The target was a DUF86 domain-containing protein from Stappiaceae.

Target sequence: MREPRHRLEDIQRAILDLRTFVADLDQAAFLKTPHEDRKTFRAVTACLQEIGEAVKALPPEVTTRHTDIPWRLIAGMRDHIAHEYFRVDADIIWATIESGELEALLEAVNEELK

Starting nanobody, numbered sequentially along the chain: EVQLVESGGGLVQPGGSLRLSCAASGFKIRHYLISWVRQAPGKGLEWIGRITHSGSTYYNPSLKSLVTISRDNSKNTLYLQMNSLRAEDTATYYCARMGLGGRRVDEDGIGALAYWGQGTTVTVSS

Predicted starting complex, target first:
Amino acid sequence: MREPRHRLEDIQRAILDLRTFVADLDQAAFLKTPHEDRKTFRAVTACLQEIGEAVKALPPEVTTRHTDIPWRLIAGMRDHIAHEYFRVDADIIWATIESGELEALLEAVNEELK
Amino acid sequence: EVQLVESGGGLVQPGGSLRLSCAASGFKIRHYLISWVRQAPGKGLEWIGRITHSGSTYYNPSLKSLVTISRDNSKNTLYLQMNSLRAEDTATYYCARMGLGGRRVDEDGIGALAYWGQGTTVTVSS
């Protein structure tokens, strides 16, 4: 069984990687990536899936210490990403990135890893 | 509990300036995209602008020269500075935060805003 620390490290790495992948993009540029930069689009999507899976695996001992984090919504994040139309999916992914919940999650993860 | 509370509204003369505040609790504003929106009497919602977690600001092009959004992360407070106010700027002013999974299909992104304050009213009149 993986320990909670390994799951926290997975979340941390995925968020930091995601930051790197979108560092120089605005919304207009990101919305083009499904067709014009599929490598970036796939990398970003993979990071979000990894975050959702790792959050699902966190024990209540961790999640109850951080009540400001929407743990259930983050754990279900790939359902929020999946859509019937390709362009709509990129819009939802970008909205997820810019909403701020992942930055709040990273702060909570960093606190736990101290 | 996520909460946003606007303040600083009131009566101001044409040509005047006013700074509105948005005090946040239950979350840290430095992490979130937060927007200012207004609603004039009898009108729909009008997006004013937003600040991202990185501190970048974006504005409604029609208001860009008249408004400035800023924040003080240590006070967990967002600000809207308004200058050269006119009667048409009379409105209720809201701050609002984007929620996870919101769909932002327009530049203004109003439909993705999940958490709203109660608003503060600005009246521009002689």

All structures and outcomes described here came from structure prediction, and none was measured.

The first candidate carried p.Lys28Ser/p.Met98Leu, in the binder's CDR1 and CDR3 loops. The starting design had no reliable placement on the target, so neither old residue had assignable contacts. The variant was annotated as affinity-lowering in the prediction, and the start remained the parent sequence. Its own placement was uncertain too, leaving the effects of the lost charge and the branched side chain unresolved.

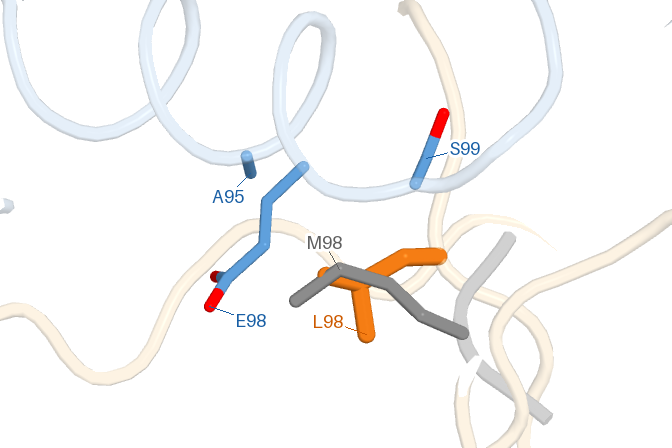
The p.Met98Leu site, with the old side chain in gray, the new one in orange and target Ala95, Glu98 and Ser99 in blue. Each close-up shows one of several predicted models, with close polar atoms joined by dashes; the description keeps to bonds found in a majority of the models.

The substitutions p.Arg30Gln/p.Tyr32Asn put neutral amides in place of a cation and an aromatic ring in CDR1, both without defined partners. The pair appeared detrimental to predicted binding and was dropped. No dependable interface emerged to explain why.

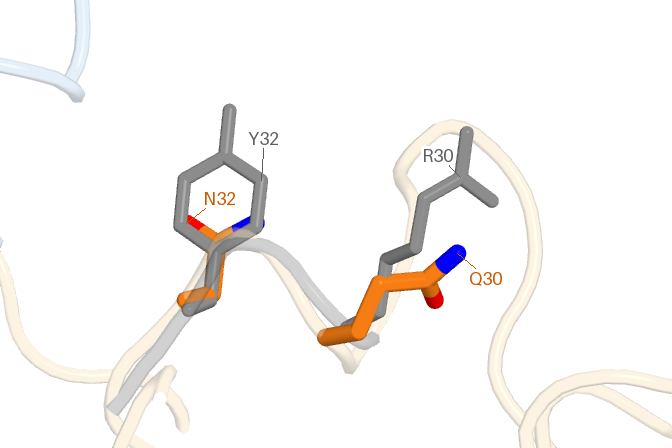
The p.Arg30Gln/p.Tyr32Asn sites, with the old binder laid onto the new pose and no target residue near enough to draw.

With p.Met98Ala, a flexible CDR3 side chain of undetermined contacts was cut back to a methyl group. Carrying it, the binder formed a weaker modelled interaction than the parent sequence did. The complex stayed ill defined, and the result showed only that shortening this residue did not help in the starting background.

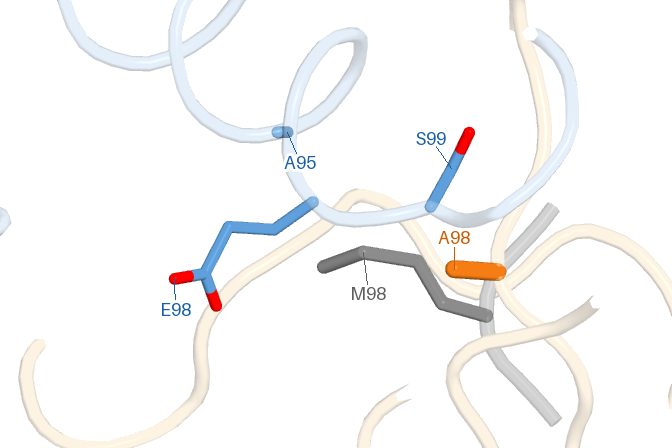
The p.Met98Ala site beside target Ala95, Glu98 and Ser99.

In p.Gly26Lys/p.Arg30Trp, CDR1 gained a positive charge at one position and traded another for a bulky indole. Neither original residue had an established contact. The parent sequence was predicted to remain the better binder, and the candidate's position was too uncertain to suggest a cause.

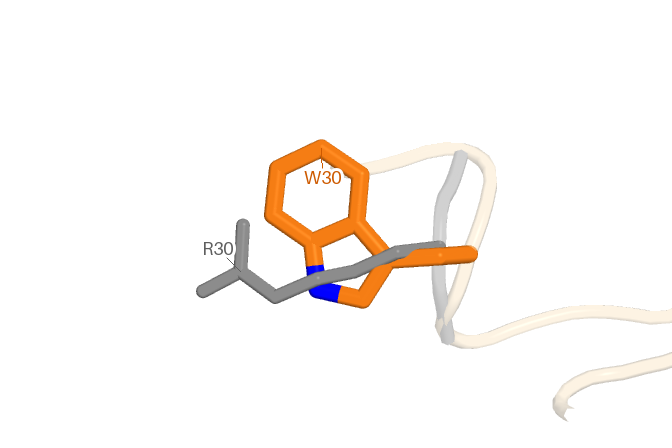
The p.Arg30Trp site, with the old binder laid onto the new pose and no target residue within drawing range.

The single substitution p.His31Ala removed a CDR1 imidazole whose partners were likewise unknown. The variant's computed affinity decreased. Histidine offers both a flat surface and hydrogen bonding, either of which may have been missed, although no trustworthy geometry supported that inference.

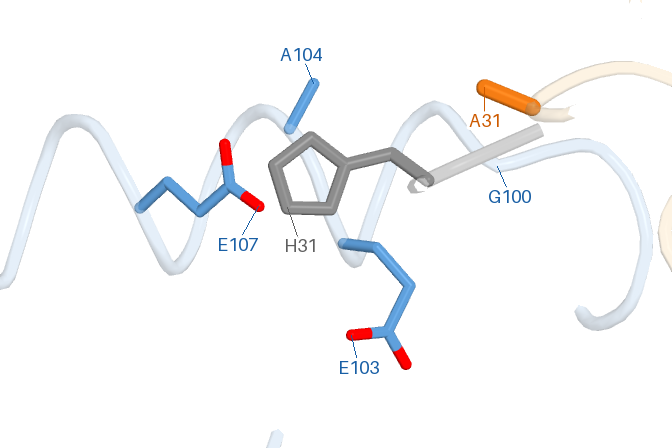
The p.His31Ala site with target Gly100, Glu103, Ala104 and Glu107.

The pair p.Arg30Lys/p.Gly101Leu conserved a CDR1 charge and gave a CDR3 glycine a large aliphatic side chain, again at sites without assigned contacts. The prediction classed it as affinity-lowering. The binder still lacked a settled position. Leucine may have restricted the loop, but its effect was not isolated.

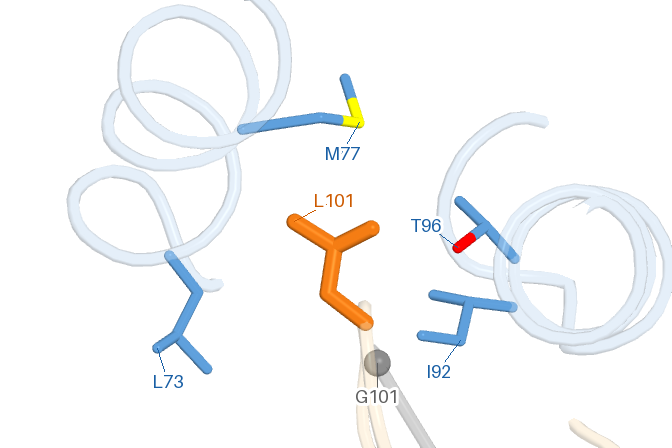
The p.Gly101Leu site with target Leu73, Met77, Ile92 and Thr96.

In CDR3, p.Arg103Tyr exchanged an arginine with no established partner for a neutral aromatic residue. It appeared harmful to modelled binding, and the starting sequence was kept. Loss of a positive charge could have mattered against a target rich in carboxylates, though no reliable contacts showed this.

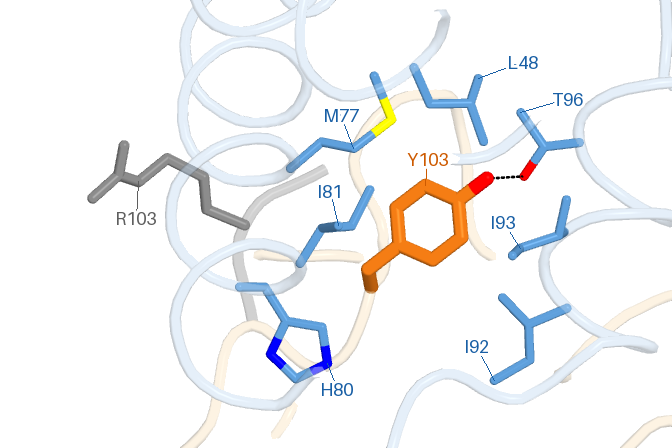
The p.Arg103Tyr site, with the old binder laid onto the new pose, near target residues including Met77, His80, Ile81 and Ile92.

Both substitutions in p.Gly26Leu/p.Arg30Lys lay in CDR1, where the old residues had no definable contacts. With them, the binder formed a stronger predicted interaction, and this candidate became the parent sequence. The complex could now be placed with confidence: binder Leu26 grazed target Asp68, and binder Lys30 just reached target Glu107. Lysine suited an acidic neighbor, but arginine carried the same charge, so these marginal contacts hardly explained the gain. Neither substitution could be credited alone.

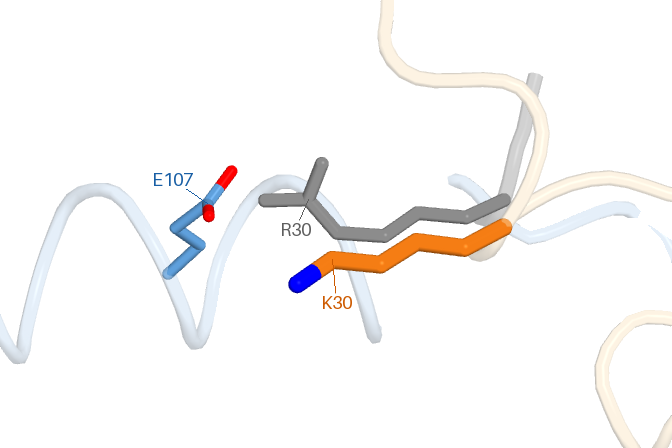
The p.Arg30Lys site beside target Glu107.

On this new background, p.Leu26Asn/p.Met98Tyr replaced the leucine that skimmed target Asp68 and the methionine that rested against target Ala95, Glu98 and Ser99. The parent sequence was predicted to be the better binder by far. The variant lost its defined placement. A rigid ring may have been too bulky against that target helix, although the asparagine could also have contributed.

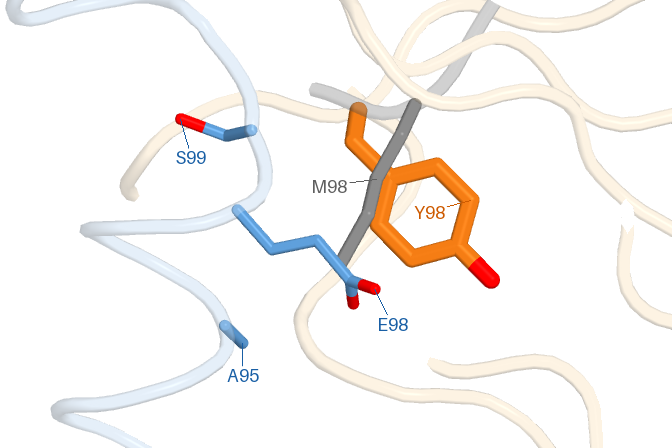
The p.Met98Tyr site facing target Ala95, Glu98 and Ser99.

The candidate p.Lys30Gln/p.Gly102Glu altered two light contacts, the CDR1 lysine's with target Glu107 and the CDR3 glycine's with target Ala95. Its predicted affinity fell sharply, and no credible binding geometry remained. Both substitutions made the binder more negative, plausibly a poor match for a surface bearing target Glu98 and Glu107. The added glutamate might also have lacked room.

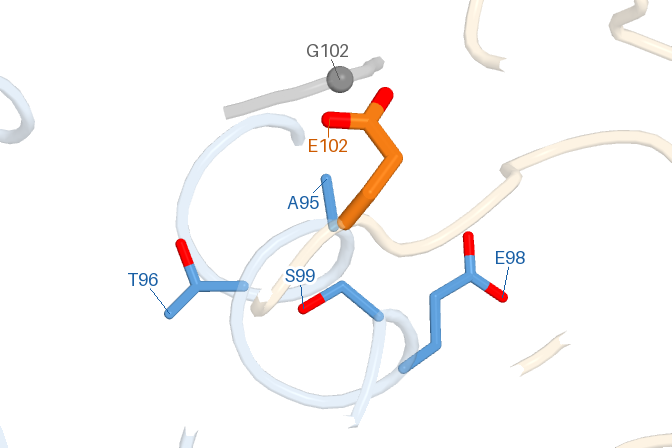
The p.Gly102Glu site, with the variant laid onto the earlier pose, beside target Ala95, Thr96, Glu98 and Ser99.

In p.Lys30Ser/p.Leu100Phe, the binder gave up the lysine near target Glu107 and enlarged a CDR3 leucine seated against target Leu73, Ile74, Thr96 and Glu101. The variant was annotated as strongly affinity-lowering in the model and could not be positioned reliably. It shared the loss of binder Lys30 with the preceding candidate, which suggested a role for that charge, but the ring's effect could not be separated.

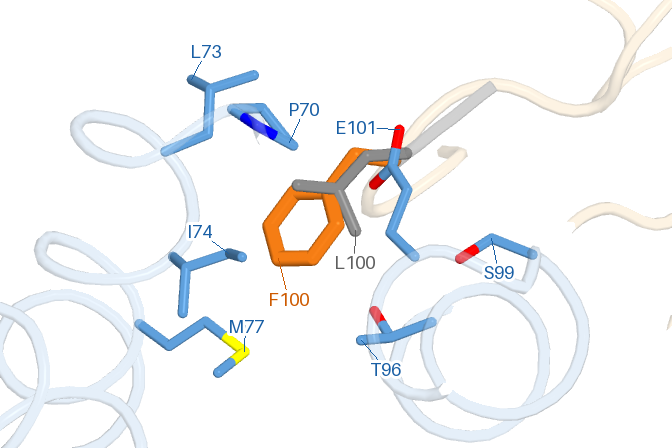
The p.Leu100Phe site among target residues including Pro70, Leu73, Ile74 and Thr96.

The substitution p.Thr52Lys lengthened a CDR2 residue that made no persistent contact with the target. It appeared beneficial to predicted binding and was carried forward. The new lysine reached the edge of target Glu98. As the only change, it accounted for the gain, probably because a long cationic side chain could approach a carboxylate that threonine could not.

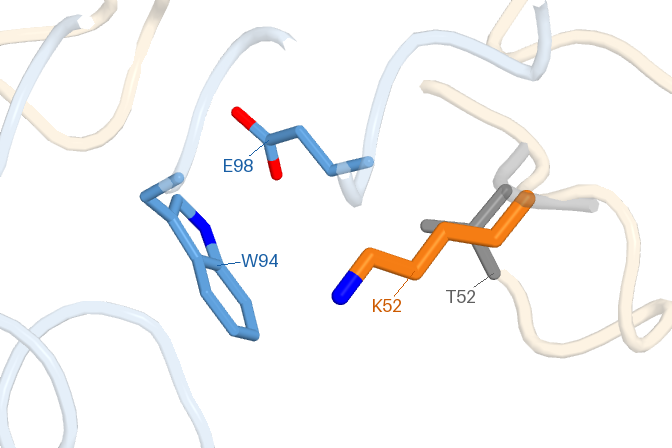
The p.Thr52Lys site with target Trp94 and Glu98.

The CDR3 pair p.Leu100Arg/p.Gly102Phe replaced the leucine lying against target Leu73, Ile74, Thr96 and Glu101, along with the glycine that brushed target Ala95. Carrying both, the binder formed a far weaker computed interaction than the parent sequence, and its placement became uncertain. A charge in a largely nonpolar patch and a ring where there had been no side chain were both plausible causes.

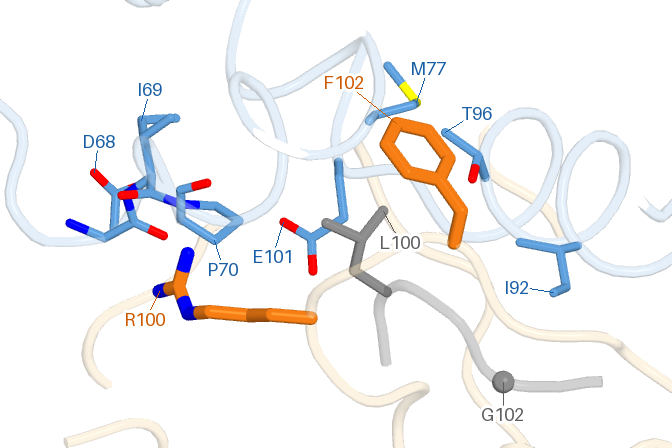
The p.Leu100Arg/p.Gly102Phe sites, with the variant laid onto the earlier pose, near target residues including Pro70, Met77, Ile92 and Thr96.

With p.Leu26Gly/p.Met98Ala, the binder residue bordering target Asp68 returned to glycine, and the methionine against target Ala95, Glu98 and Ser99 was shortened. In the prediction the parent sequence was outperformed, and this candidate replaced it. Binder Gly26 still skimmed target Asp68, while binder Ala98 sat against target Ser99 alone.

Elsewhere, binder Lys52 settled against target Glu98, and binder Val105 met target Gln27, adding a backbone hydrogen bond. Binder Arg104 lost its hydrogen bond to target Gln27 and its salt bridge with target Glu98. The smaller residues may have let the loops reseat. Since p.Met98Ala alone had been unfavorable in the starting design, any benefit from it apparently depended on the surrounding sequence.

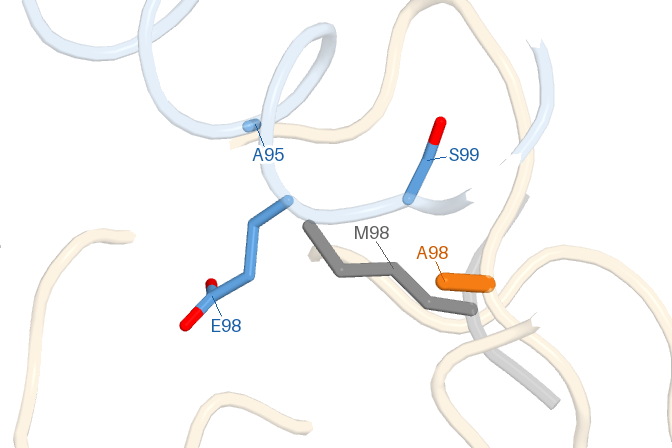
The p.Met98Ala site with target Ala95, Glu98 and Ser99.

The substitutions p.Ala98Gly/p.Leu100Phe removed the methyl group touching target Ser99 and put a ring in place of the leucine against target Leu73, Ile74, Thr96 and Glu101. Predicted affinity increased, and both were retained. Binder Gly98 only brushed target Ser99 and Glu101, whereas binder Phe100 kept the leucine's partners and added target Pro70. Binder Arg103 gained close contact and a salt bridge with target Asp91, and the backbone hydrogen bond to target Gln27 passed from binder Val105 to Arg104. Binder Lys52 lost its packing and salt bridge with target Glu98.

The ring probably covered the nonpolar patch more fully, perhaps helped by the room that glycine left nearby. The gain belonged to the pair, however, and the same phenylalanine had fared badly alongside p.Lys30Ser.

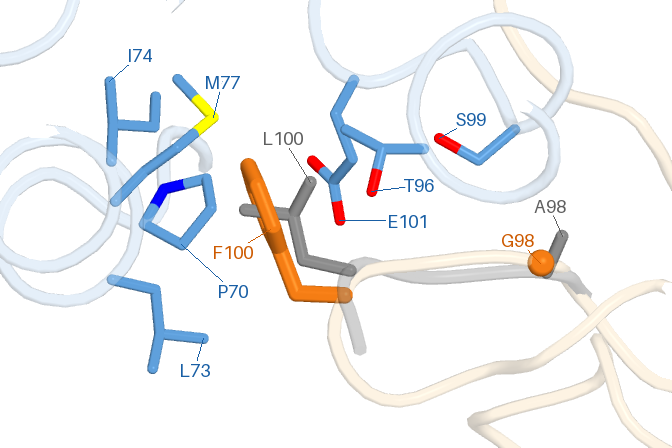
The p.Ala98Gly/p.Leu100Phe sites with target Pro70, Leu73, Ile74, Met77, Thr96, Ser99 and Glu101.

The candidate p.Tyr32Asp/p.Arg104Tyr changed both CDR1 and CDR3. The old tyrosine lay against target Gly100, Glu101 and Ala104, hydrogen bonding to the glutamate. The arginine ran along target Gln27, Trp94, Ala95 and Glu98, with hydrogen bonds to Gln27, a salt bridge to Glu98 and a main-chain hydrogen bond with target Asp91. The prediction marked the variant as severely affinity-lowering. The binder adopted a different pose, in which its Asp32 had no lasting partner and its Tyr104 lay against target His80, Ile81, Val88 and Ile92. Removing two anchors while adding negative charge probably disfavored the original acidic site.

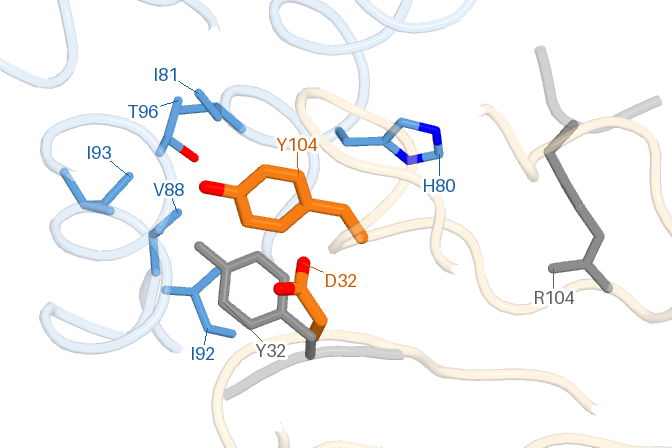
The p.Tyr32Asp/p.Arg104Tyr sites, with the old binder laid onto the new pose, near target residues including His80, Ile81, Val88 and Ile92.

On its own, p.Phe100Gln put a polar amide in place of the ring contacting target Pro70, Leu73, Ile74, Thr96 and Glu101. It appeared highly detrimental to modelled binding, and no dependable complex remained. This isolated the importance of binder position 100, where glutamine presumably could not supply the hydrophobic contact made by phenylalanine or leucine.

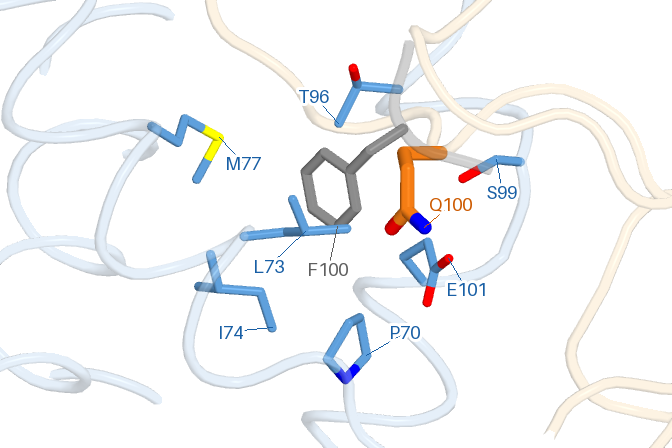
The p.Phe100Gln site, with the variant laid onto the earlier pose, among target residues including Pro70, Leu73, Ile74 and Thr96.

In p.Lys52Thr/p.Gly102Ala, the CDR2 lysine, by then without a stable partner, reverted to threonine, and the CDR3 glycine lightly touching target Ile92 and Ala95 gained a methyl group. The resulting interaction was predicted to be much weaker than that of the parent sequence. Neither new residue held a target contact. Binder Arg103 no longer nestled against target Asp91, and binder Arg104 lost its backbone hydrogen bonds with target Gln27 and Asp91. These losses next to the alanine suggested a loop shape that needed glycine, although removal of the lysine's charge may have shared the blame.

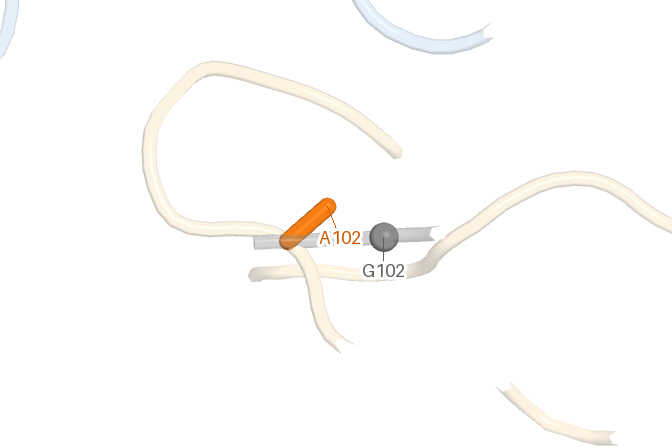
The p.Gly102Ala site, with no target residue close enough to be drawn.

The pair p.Phe100Trp/p.Arg104Asn enlarged the ring on the patch around target Leu73 and Ile74 and replaced the arginine engaging target Gln27, Asp91, Trp94, Ala95 and Glu98. The parent sequence was expected to remain much the better binder. The variant had no secure placement. The indole may have been too large, or asparagine too short and uncharged to stand in for arginine, and the two effects were not separable.

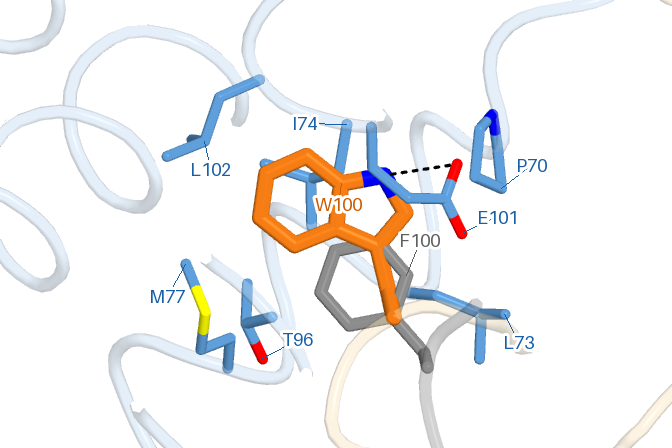
The p.Phe100Trp site among target residues including Pro70, Leu73, Ile74 and Met77.

The best design overall was the candidate produced by p.Ala98Gly/p.Leu100Phe, which differed from the start by p.Arg30Lys/p.Thr52Lys/p.Met98Gly/p.Leu100Phe. It ranked far above the start in predicted binding, and its interface was modelled with moderate confidence.

Final sequence: EVQLVESGGGLVQPGGSLRLSCAASGFKIKHYLISWVRQAPGKGLEWIGRIKHSGSTYYNPSLKSLVTISRDNSKNTLYLQMNSLRAEDTATYYCARGGFGGRRVDEDGIGALAYWGQGTTVTVSS

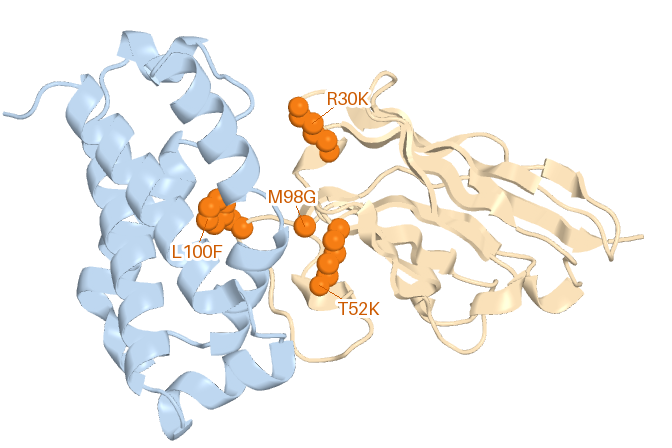
The whole final complex, with the target in pale blue, the binder in pale orange and the side chains that differ from the start as orange spheres.

The predictions favored a binder that met this mostly helical, acidic surface with positive charges around a hydrophobic anchor. That anchor was binder Phe100, set against target Pro70, Leu73, Ile74, Thr96 and Glu101. Around it, the CDR3 arginines formed salt bridges: Arg97 with target Glu101, Arg103 with target Asp89 and Asp91, and Arg104 with target Glu98. Binder Arg104 also supplied a long packing surface and hydrogen bonds to target Gln27 and Asp91.

In CDR1, Lys28 and Lys30 paired with target Glu107, while the polar rings of binder His31 and Tyr32 combined packing with hydrogen bonds to target Glu107 and Glu101, respectively. Binder Leu33 made a main-chain hydrogen bond with target Ser99, and binder His53 and Val105 leaned on target Glu103 and Asp91, respectively. The predictions also favored lysine at binder position 52, despite its lack of a lasting final contact, glycine at 102, and a very small residue at 98, though only in the later backgrounds.

The clearest feature to avoid was a polar or charged side chain at binder position 100. On the less direct evidence of paired substitutions, the predictions also disfavored tryptophan there, any side chain at binder position 102, loss of binder Lys30, Tyr32 or Arg104, and added negative charge facing the target's carboxylates.